# Side-chain changes in a nanobody against a bacterial HEPN domain protein

The target is a bacterial HEPN domain-containing protein. Its binding site combines a helical face, rich in charged and polar side chains, with a largely hydrophobic loop. Structures are modelled, and every effect on binding comes from a computed interface score rather than an experiment.

Target sequence: MKKQAKAWLNSARDDLGVVEEIINRDDLTHMVAFHCQQAVEKSFKAVLEEYEQAVPRVHDLITLRHQIEKYIRLEVESDLLNQLNELYIDARYPSDFGLLPGGKPPKELAQKMHHLARKICETIEQS

Starting nanobody: QVKLEESGGGLVQAGRSLRLSCAASEHLNPNFSVGWFRQAPGKERESVAVIMPFGNFISYADSVKGRFTISRDNAKKTLYLQMNSLKPEDTAVYYCAAYRNGKGKDYSWGQGTQVTVSS

Folding the sequences together gives this model.
Amino acid sequence: MKKQAKAWLNSARDDLGVVEEIINRDDLTHMVAFHCQQAVEKSFKAVLEEYEQAVPRVHDLITLRHQIEKYIRLEVESDLLNQLNELYIDARYPSDFGLLPGGKPPKELAQKMHHLARKICETIEQS
Amino acid sequence: QVKLEESGGGLVQAGRSLRLSCAASEHLNPNFSVGWFRQAPGKERESVAVIMPFGNFISYADSVKGRFTISRDNAKKTLYLQMNSLKPEDTAVYYCAAYRNGKGKDYSWGQGTQVTVSS
């Protein structure tokens, strides 16, 4: 694995490390979603770096998935990636959470995003 | 802009049930959250139940979990709130809304329907 691609994956692991410290906090589910999105984004960017492609300045996981799908086989549902995209945006703009019950994503959803992010990172590390 | 209209409110005895409906003027974009909100006298409006886009995760306020069920019928362009085991504390004006998470631009609210639960 190229040096810069490994740097992206190491940064993704740091985001997962933050998630693991806060996953049991009912009041930080939006931060779980934020860092899960960052881990996935960086893992996708690692693939682009490994295959010597330009790394775009985007956060959109669907766009990044389309750019990497010819290099790796990644079995993930588009609905889950779309949901993580939206949660990331919500986490950056706290006023938008005011319309959810409790003002934060449900813990079950945060846990699902953690499982998704960890699986994607592991898959890309092993490719 | 989509127009939303609530119905099904009324006076009901504690322990009984009501079903609220919210009719939309057009099909809702699948990227929108749709939900029910309520405002009791002297209190701020609170979120009761929301269907989130993608994956259809549903979030309920703790106070209604196990008693209230949100659902939607896309063919009829209608959102529902089934309210079972009603309590006097559920007395409020109930509103439906359709909105896009993370953007804040496209809020549509109904005018509300009164639900009154007597002991």
């Amino acid at each position: 694995m190229k040096k810069q691609a490994k740097a992206w994956l190491n940064s993704a692991r740091d985001d997962l490390g933050v998630v693991e410290e806060i996953i049991n906090r009912d009041d930080l589910t939006h931060m779980v979603a934020f860092h899960c999105q960052q881990a996935v984004e960086k893992s996708f960017k690692a693939v682009l770096e490994e295959y010597e492609q330009a790394v775009p300045r985007v956060h959109d996981l669907i766009t990044l998935r389309h750019q990497i799908e010819k290099y790796i086989r990644l079995e993930v549902e588009s609905d889950l990636l779309n949901q993580l995209n939206e949660l990331y945006i919500d986490a950056r703009y706290p006023s938008d959470f005011g319309l959810l019950p409790g003002g934060k994503p449900p813990k079950e959803l945060a846990q699902k995003m953690h499982h998704l992010a960890r699986k994607i990172c592991e898959t890309i590390e092993q490719s | 802009q989509v127009k939303l209209e609530e119905s099904g409110g009324g006076l009901v005895q504690a322990g009984r049930s009501l079903r609220l409906s919210c009719a939309a003027s057009e099909h809702l974009n699948p990227n929108f959250s749709v939900g029910w909100f309520r405002q009791a006298p002297g209190k701020e409006r609170e979120s009761v139940a929301v269907i989130m886009p993608f994956g259809n995760f549903i979030s309920y306020a703790d106070s209604v979990k196990g008693r209230f069920t949100i659902s939607r019928d896309n063919a009829k362009k209608t959102l529902y709130l089934q309210m079972n085991s009603l309590k006097p504390e559920d007395t409020a004006v109930y509103y439906c809304a359709a909105y896009r998470n993370g953007k804040g631009k496209d809020y549509s609210w109904g005018q509300g329907t009164q639900v009154t639960v007597s002991s």

Numbering is sequential along each chain rather than by an antibody scheme. Initially, the nanobody's CDR2 lies across the helices, with Phe54 against target Asp79, Asn82 and Gln83, and Phe57 against target Glu108, Leu109 and Lys112. Framework and CDR3 residues surround Leu99 of the target loop. Each trial modifies the best design so far, and all changes are in the binder.

## CDR2 and CDR3 on the helical face

Trial 1, G55L, is predicted to boost binding and is carried forward. Binder Gly55 has no steady contact, whereas leucine packs against target Asp79, Leu80, Gln83 and Lys112. It probably fills a vacant space between the helices, meeting Leu80 and the nonpolar stems of the polar residues. The backbone of binder Gly102 also gains a hydrogen bond to target Asp96.

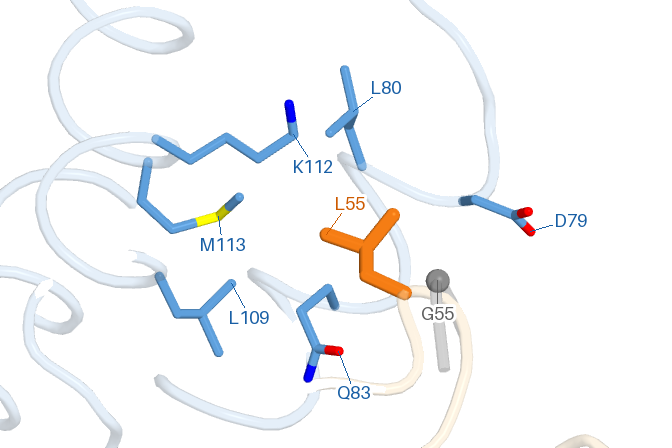
G55L, with the old side chain in gray, the new one in orange and target residues, including Asp79, Leu80, Gln83 and Lys112, in blue. Here and below, any dashes link polar atoms that lie close in one sampled model; the text counts only contacts that most of the models share.

Trial 2 combines F57R + R100F and is far inferior by the score. The complex cannot be modelled reliably, so the new contacts are unknown. The changes remove the ring lying on target Glu108, Leu109 and Lys112 and the arginine that forms a salt bridge with target Glu86. Either loss could matter.

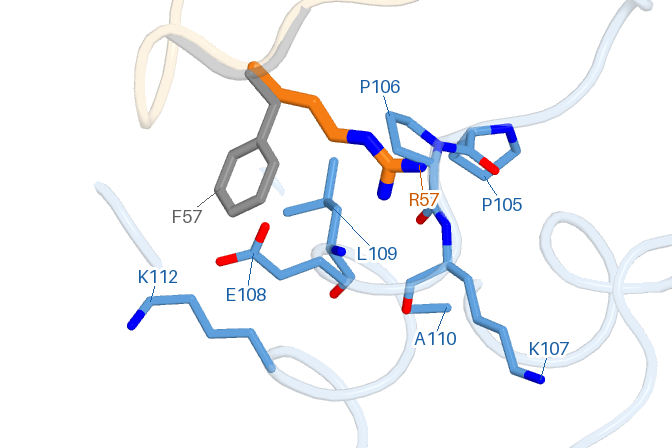
F57R laid onto the earlier design's pose, near target Glu108, Leu109 and Lys112.

With N101T in trial 3, predicted binding is essentially unchanged, and asparagine stays. Threonine gives up the hydrogen bond and packing with target Asp90 and rests against target Glu86. Binder Tyr99 and Gly102 lose their hydrogen bonds to the target loop, while new packing appears on target Gly98 and Leu99. These gains and losses may cancel.

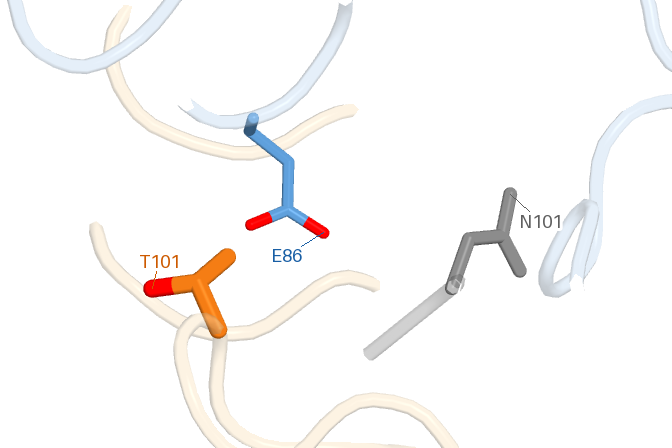
N101T beside target Glu86, with the old binder laid onto the new pose.

In trial 4, P53R + R100K, the modelled interaction gets stronger, and both changes are kept. Binder Pro53 only grazes target Gln83, but Arg53 forms a salt bridge with target Glu86. Lys100 has no steady contact, so the bridge effectively moves from CDR3 to CDR2. Position 53 may offer a better approach to the carboxylate, outweighing a few contacts lost along the target loop, although neither change is tested alone.

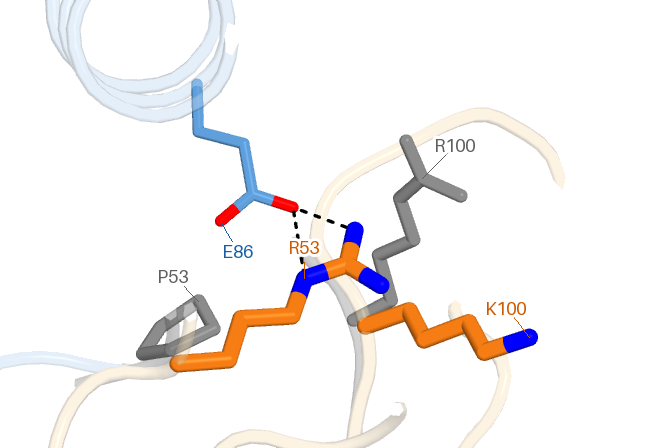
P53R + R100K, shown with target Glu86.

Trial 5, M52F + L55H + F57H, is expected to reduce affinity sharply and yields no dependable pose. Binder Met52, which lies on target Leu100 and Leu109, becomes a rigid ring, and two other hydrophobic residues become polar histidines. Crowding or lost nonpolar contact could be responsible, but the effects cannot be separated.

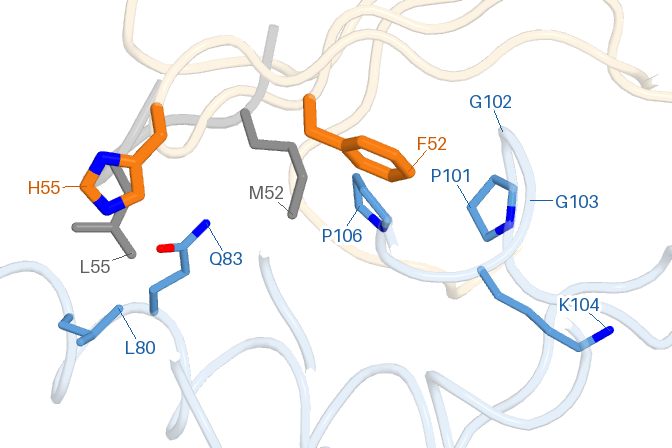
L55H and M52F, with target residues including Leu80, Gln83, Pro101 and Pro106.

## The space between the helices and the target loop

L55Y + Y99L, in trial 6, is predicted to diminish binding greatly. Binder Tyr55 still reaches target Leu80 and Lys112 but loses Asp79 and Gln83, suggesting that a flat ring fits less well than leucine. The new leucine at binder position 99 still packs on target Leu99 but cannot hydrogen-bond to its backbone.

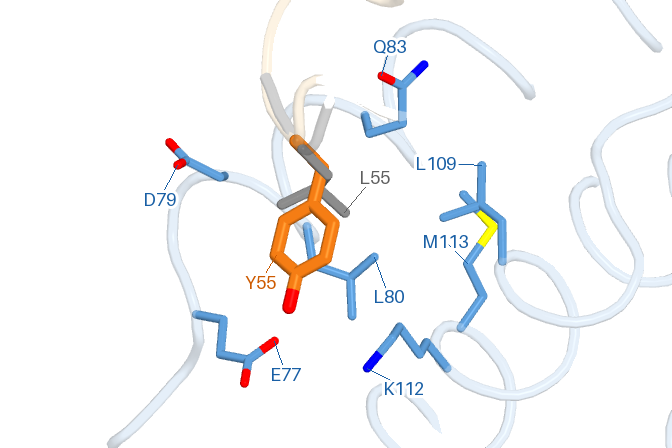
L55Y among target Asp79, Leu80, Gln83 and Lys112.

Trial 7 introduces R53G + L55A + N101M, and the modelled interaction gets much weaker. Glycine abolishes the salt bridge to target Glu86, and alanine retains only target Gln83 of leucine's partners. Binder Met101 touches Glu86 but loses target Asp90. The two shortened CDR2 side chains are plausible causes, though none of the changes is isolated.

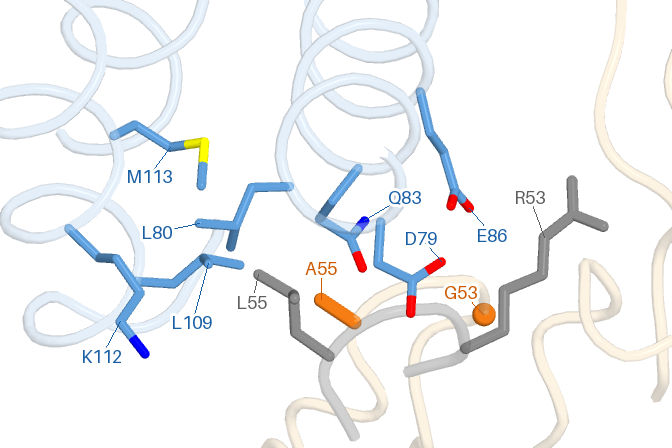
L55A and R53G, with target residues including Leu80, Gln83, Glu86 and Lys112.

The trial 8 variant, L55K + F57V + Y99I, is markedly inferior by the score. Binder Lys55 finds a salt bridge with target Glu77 and still meets Leu80 and Gln83, but its positive charge sits close to target Lys112. Binder Val57 reaches only target Leu109, and Ile99 packs on target Leu99 without tyrosine's hydrogen bond. The new bridge apparently cannot offset the likely repulsion and reduced coverage.

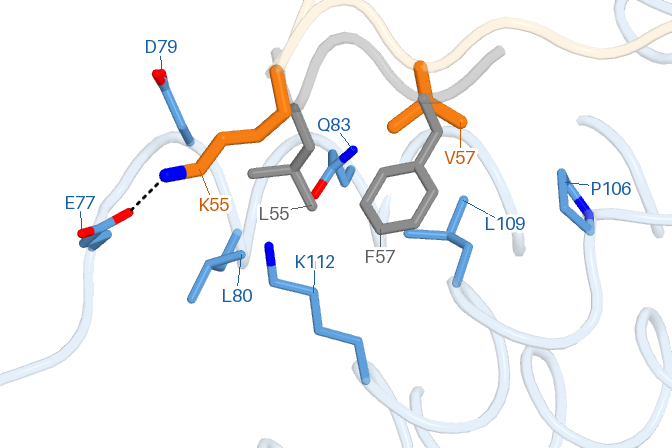
L55K and F57V, with target residues including Glu77, Leu80, Leu109 and Lys112.

For R53Y + L55N in trial 9, the expected affinity falls steeply. Binder Tyr53 packs and hydrogen-bonds with target Gln83 and Glu86, and binder Asn55 also hydrogen-bonds to Gln83. However, the salt bridge and leucine's packing disappear, and binder Phe54 trades target Asn82 and Gln83 for Leu80. Added hydrogen bonds seem a poor exchange here, perhaps because these polar groups are already well satisfied by water.

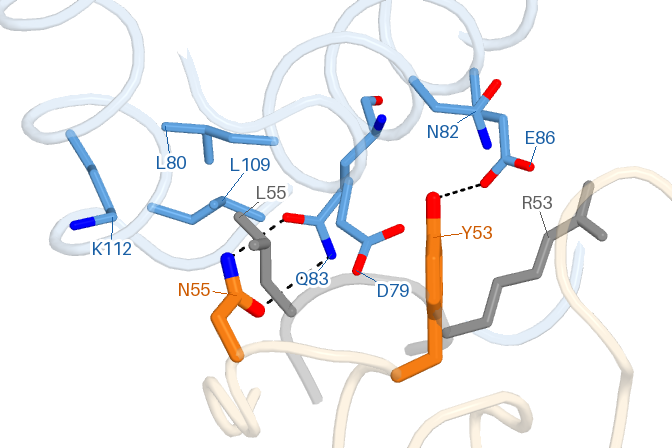
L55N and R53Y, with target residues including Leu80, Asn82, Gln83 and Glu86.

## The surface from Asp79 to Asp90 and its neighbors

Trial 10, G102V, leaves the modelled interaction about as strong as before and is not adopted. Valine packs against target Glu86 and Ile89, where glycine has no steady contact, and binder Met52 regains target Pro106. The contacts do not explain why this brings no gain.

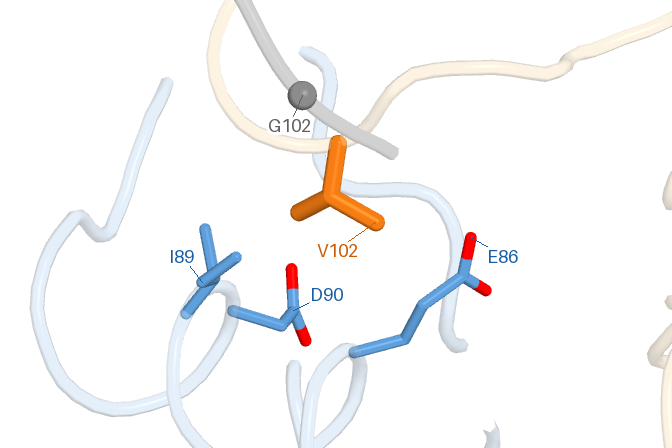
G102V near target Glu86, Ile89 and Asp90.

In trial 11, F54V + Y99F + Y107F is predicted to diminish binding substantially. Binder Val54 keeps target Asp79 and Gln83 but no longer reaches Asn82 or Glu86. Both new phenylalanines still contact target Leu99, although binder position 99 loses its hydrogen bond and position 107 loses target Phe97. Valine may be too short to cover the helix, but the lost hydroxyls could also contribute.

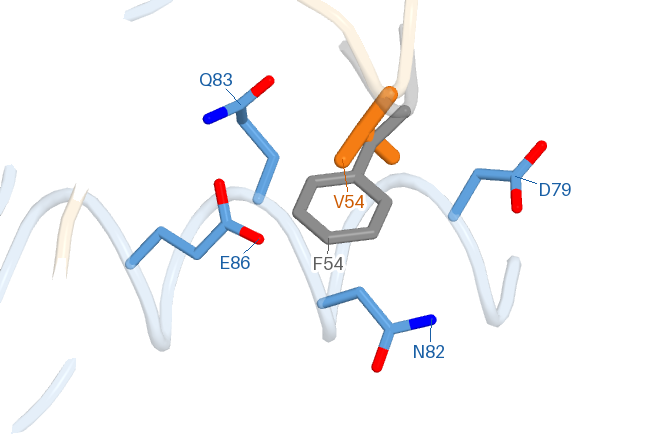
F54V against target Asp79, Asn82, Gln83 and Glu86.

Trial 12 tests F54L + L55Q + S59F, which is far inferior by the score. No trustworthy pose emerges. The changes remove the ring covering target Asp79, Asn82, Gln83 and Glu86, put a polar amide in leucine's place, and add bulk where a small serine meets target Pro101 and Pro106. Any of these could disturb the fit.

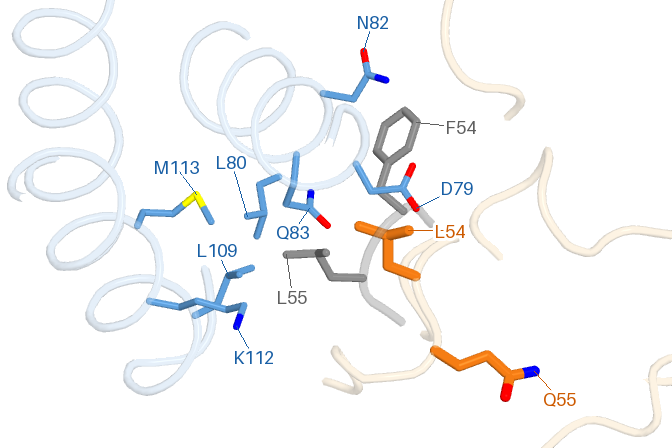
L55Q and F54L laid onto the earlier design's pose, near target Asp79, Leu80, Gln83 and Lys112.

Y99F + N101M + G102V, in trial 13, is expected to enhance affinity, and all three changes are carried forward. Binder Met101 loses asparagine's hydrogen bond to target Asp90 but packs on target Glu86, Asp90 and Leu100, and its backbone hydrogen-bonds to Glu86. Binder Phe99 stays on target Leu99 without a hydrogen bond, while Val102 only brushes target Glu86 and Ile89. Binder Phe37, Ser47 and Lys103 gain contacts with target Phe97, Leu100 and Tyr93, respectively.

A more hydrophobic CDR3 may settle better between helix and loop, but the credit belongs to the combination. G102V alone is neutral, and the other two changes also occur in trials 7 and 11, where the accompanying changes now look the likelier cause of the losses.

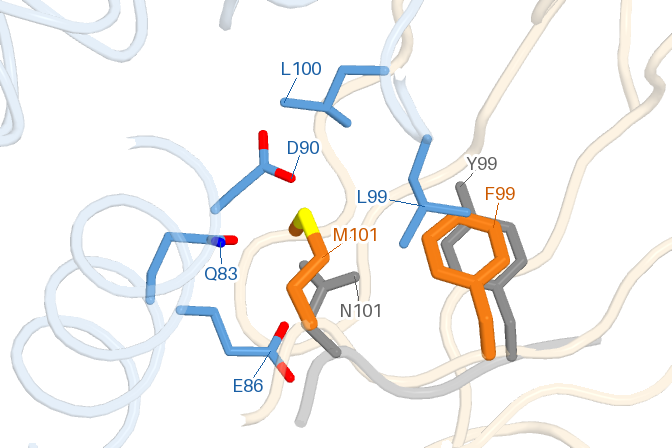
N101M and Y99F, with target residues including Glu86, Asp90, Leu99 and Leu100.

With M101R in trial 14, the modelled interaction gets weaker. Arginine keeps the backbone hydrogen bond and packing with target Glu86 and reaches Ile89, but it loses target Asp90 and Leu100 and forms no salt bridge. Binder Phe37 and Trp109 also lose target Phe97. Despite the nearby acids, methionine's nonpolar link between helix and loop appears more useful than a charge.

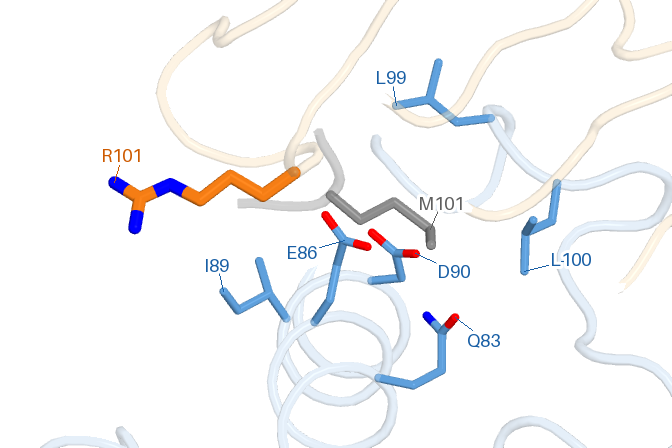
M101R among target Glu86, Ile89, Asp90 and Leu100.

Trial 15, F54V + L55N + S59P, is expected to reduce affinity by a wide margin. Binder Val54 again misses target Asn82 and Glu86, and Asn55 exchanges leucine's packing for a hydrogen bond to target Gln83. Binder Pro59 keeps serine's contacts with target Pro101 and Pro106. Thinner packing on the helices is the likeliest explanation, although proline could also constrain the backbone.

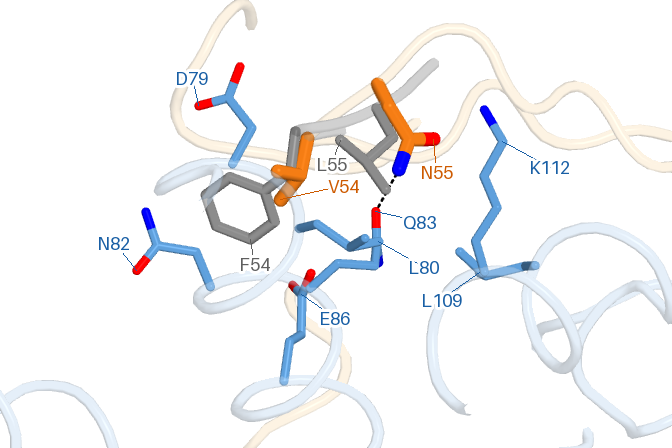
F54V and L55N, with target residues including Asp79, Asn82, Gln83 and Glu86.

## The whole interface

The best design overall comes from trial 13 and carries P53R + G55L + Y99F + R100K + N101M + G102V. It is far superior to the starting nanobody by the score, and its interface is modelled with confidence.

Final nanobody: QVKLEESGGGLVQAGRSLRLSCAASEHLNPNFSVGWFRQAPGKERESVAVIMRFLNFISYADSVKGRFTISRDNAKKTLYLQMNSLKPEDTAVYYCAAFKMVKGKDYSWGQGTQVTVSS

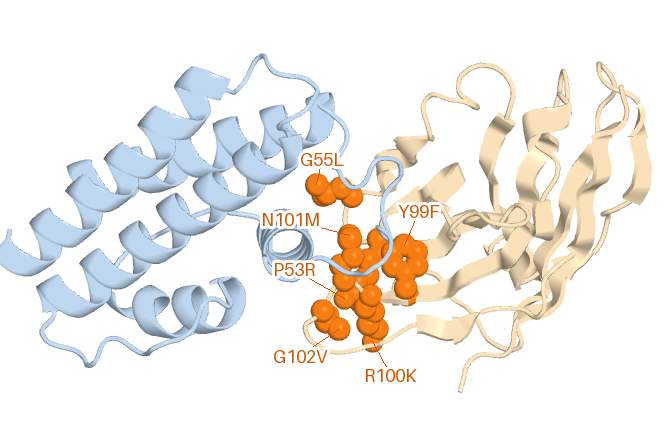
The final complex, with the target in pale blue, the binder in pale orange and side chains that differ from the start as orange spheres.

On the helices, the predictions favor broad hydrophobic coverage from CDR2. The clearest case is leucine at binder position 55, beside target Leu80 and Lys112. It is flanked by aromatic rings at position 54, over target Asp79, Asn82, Gln83 and Glu86, and at position 57, over target Glu108, Leu109 and Lys112. Arginine at binder position 53 supplies a salt bridge to target Glu86.

Along the target loop, the favored design places binder Phe37 and Phe99 on Leu99, Trp109 on Phe97, and Met52 on Leu100, while binder Ser47 hydrogen-bonds to the backbone of target Leu99. A flexible, nonpolar methionine at binder position 101 links target Leu100 to Glu86 and Asp90.

The predictions argue against arginine in place of that methionine. They also disfavor smaller or polar replacements for the CDR2 rings, loss of the Glu86 salt bridge, and small, polar, positively charged or aromatic residues at binder position 55, although this evidence comes from combined changes. Overall, they favor preserving close packing over trading it for extra polar contacts.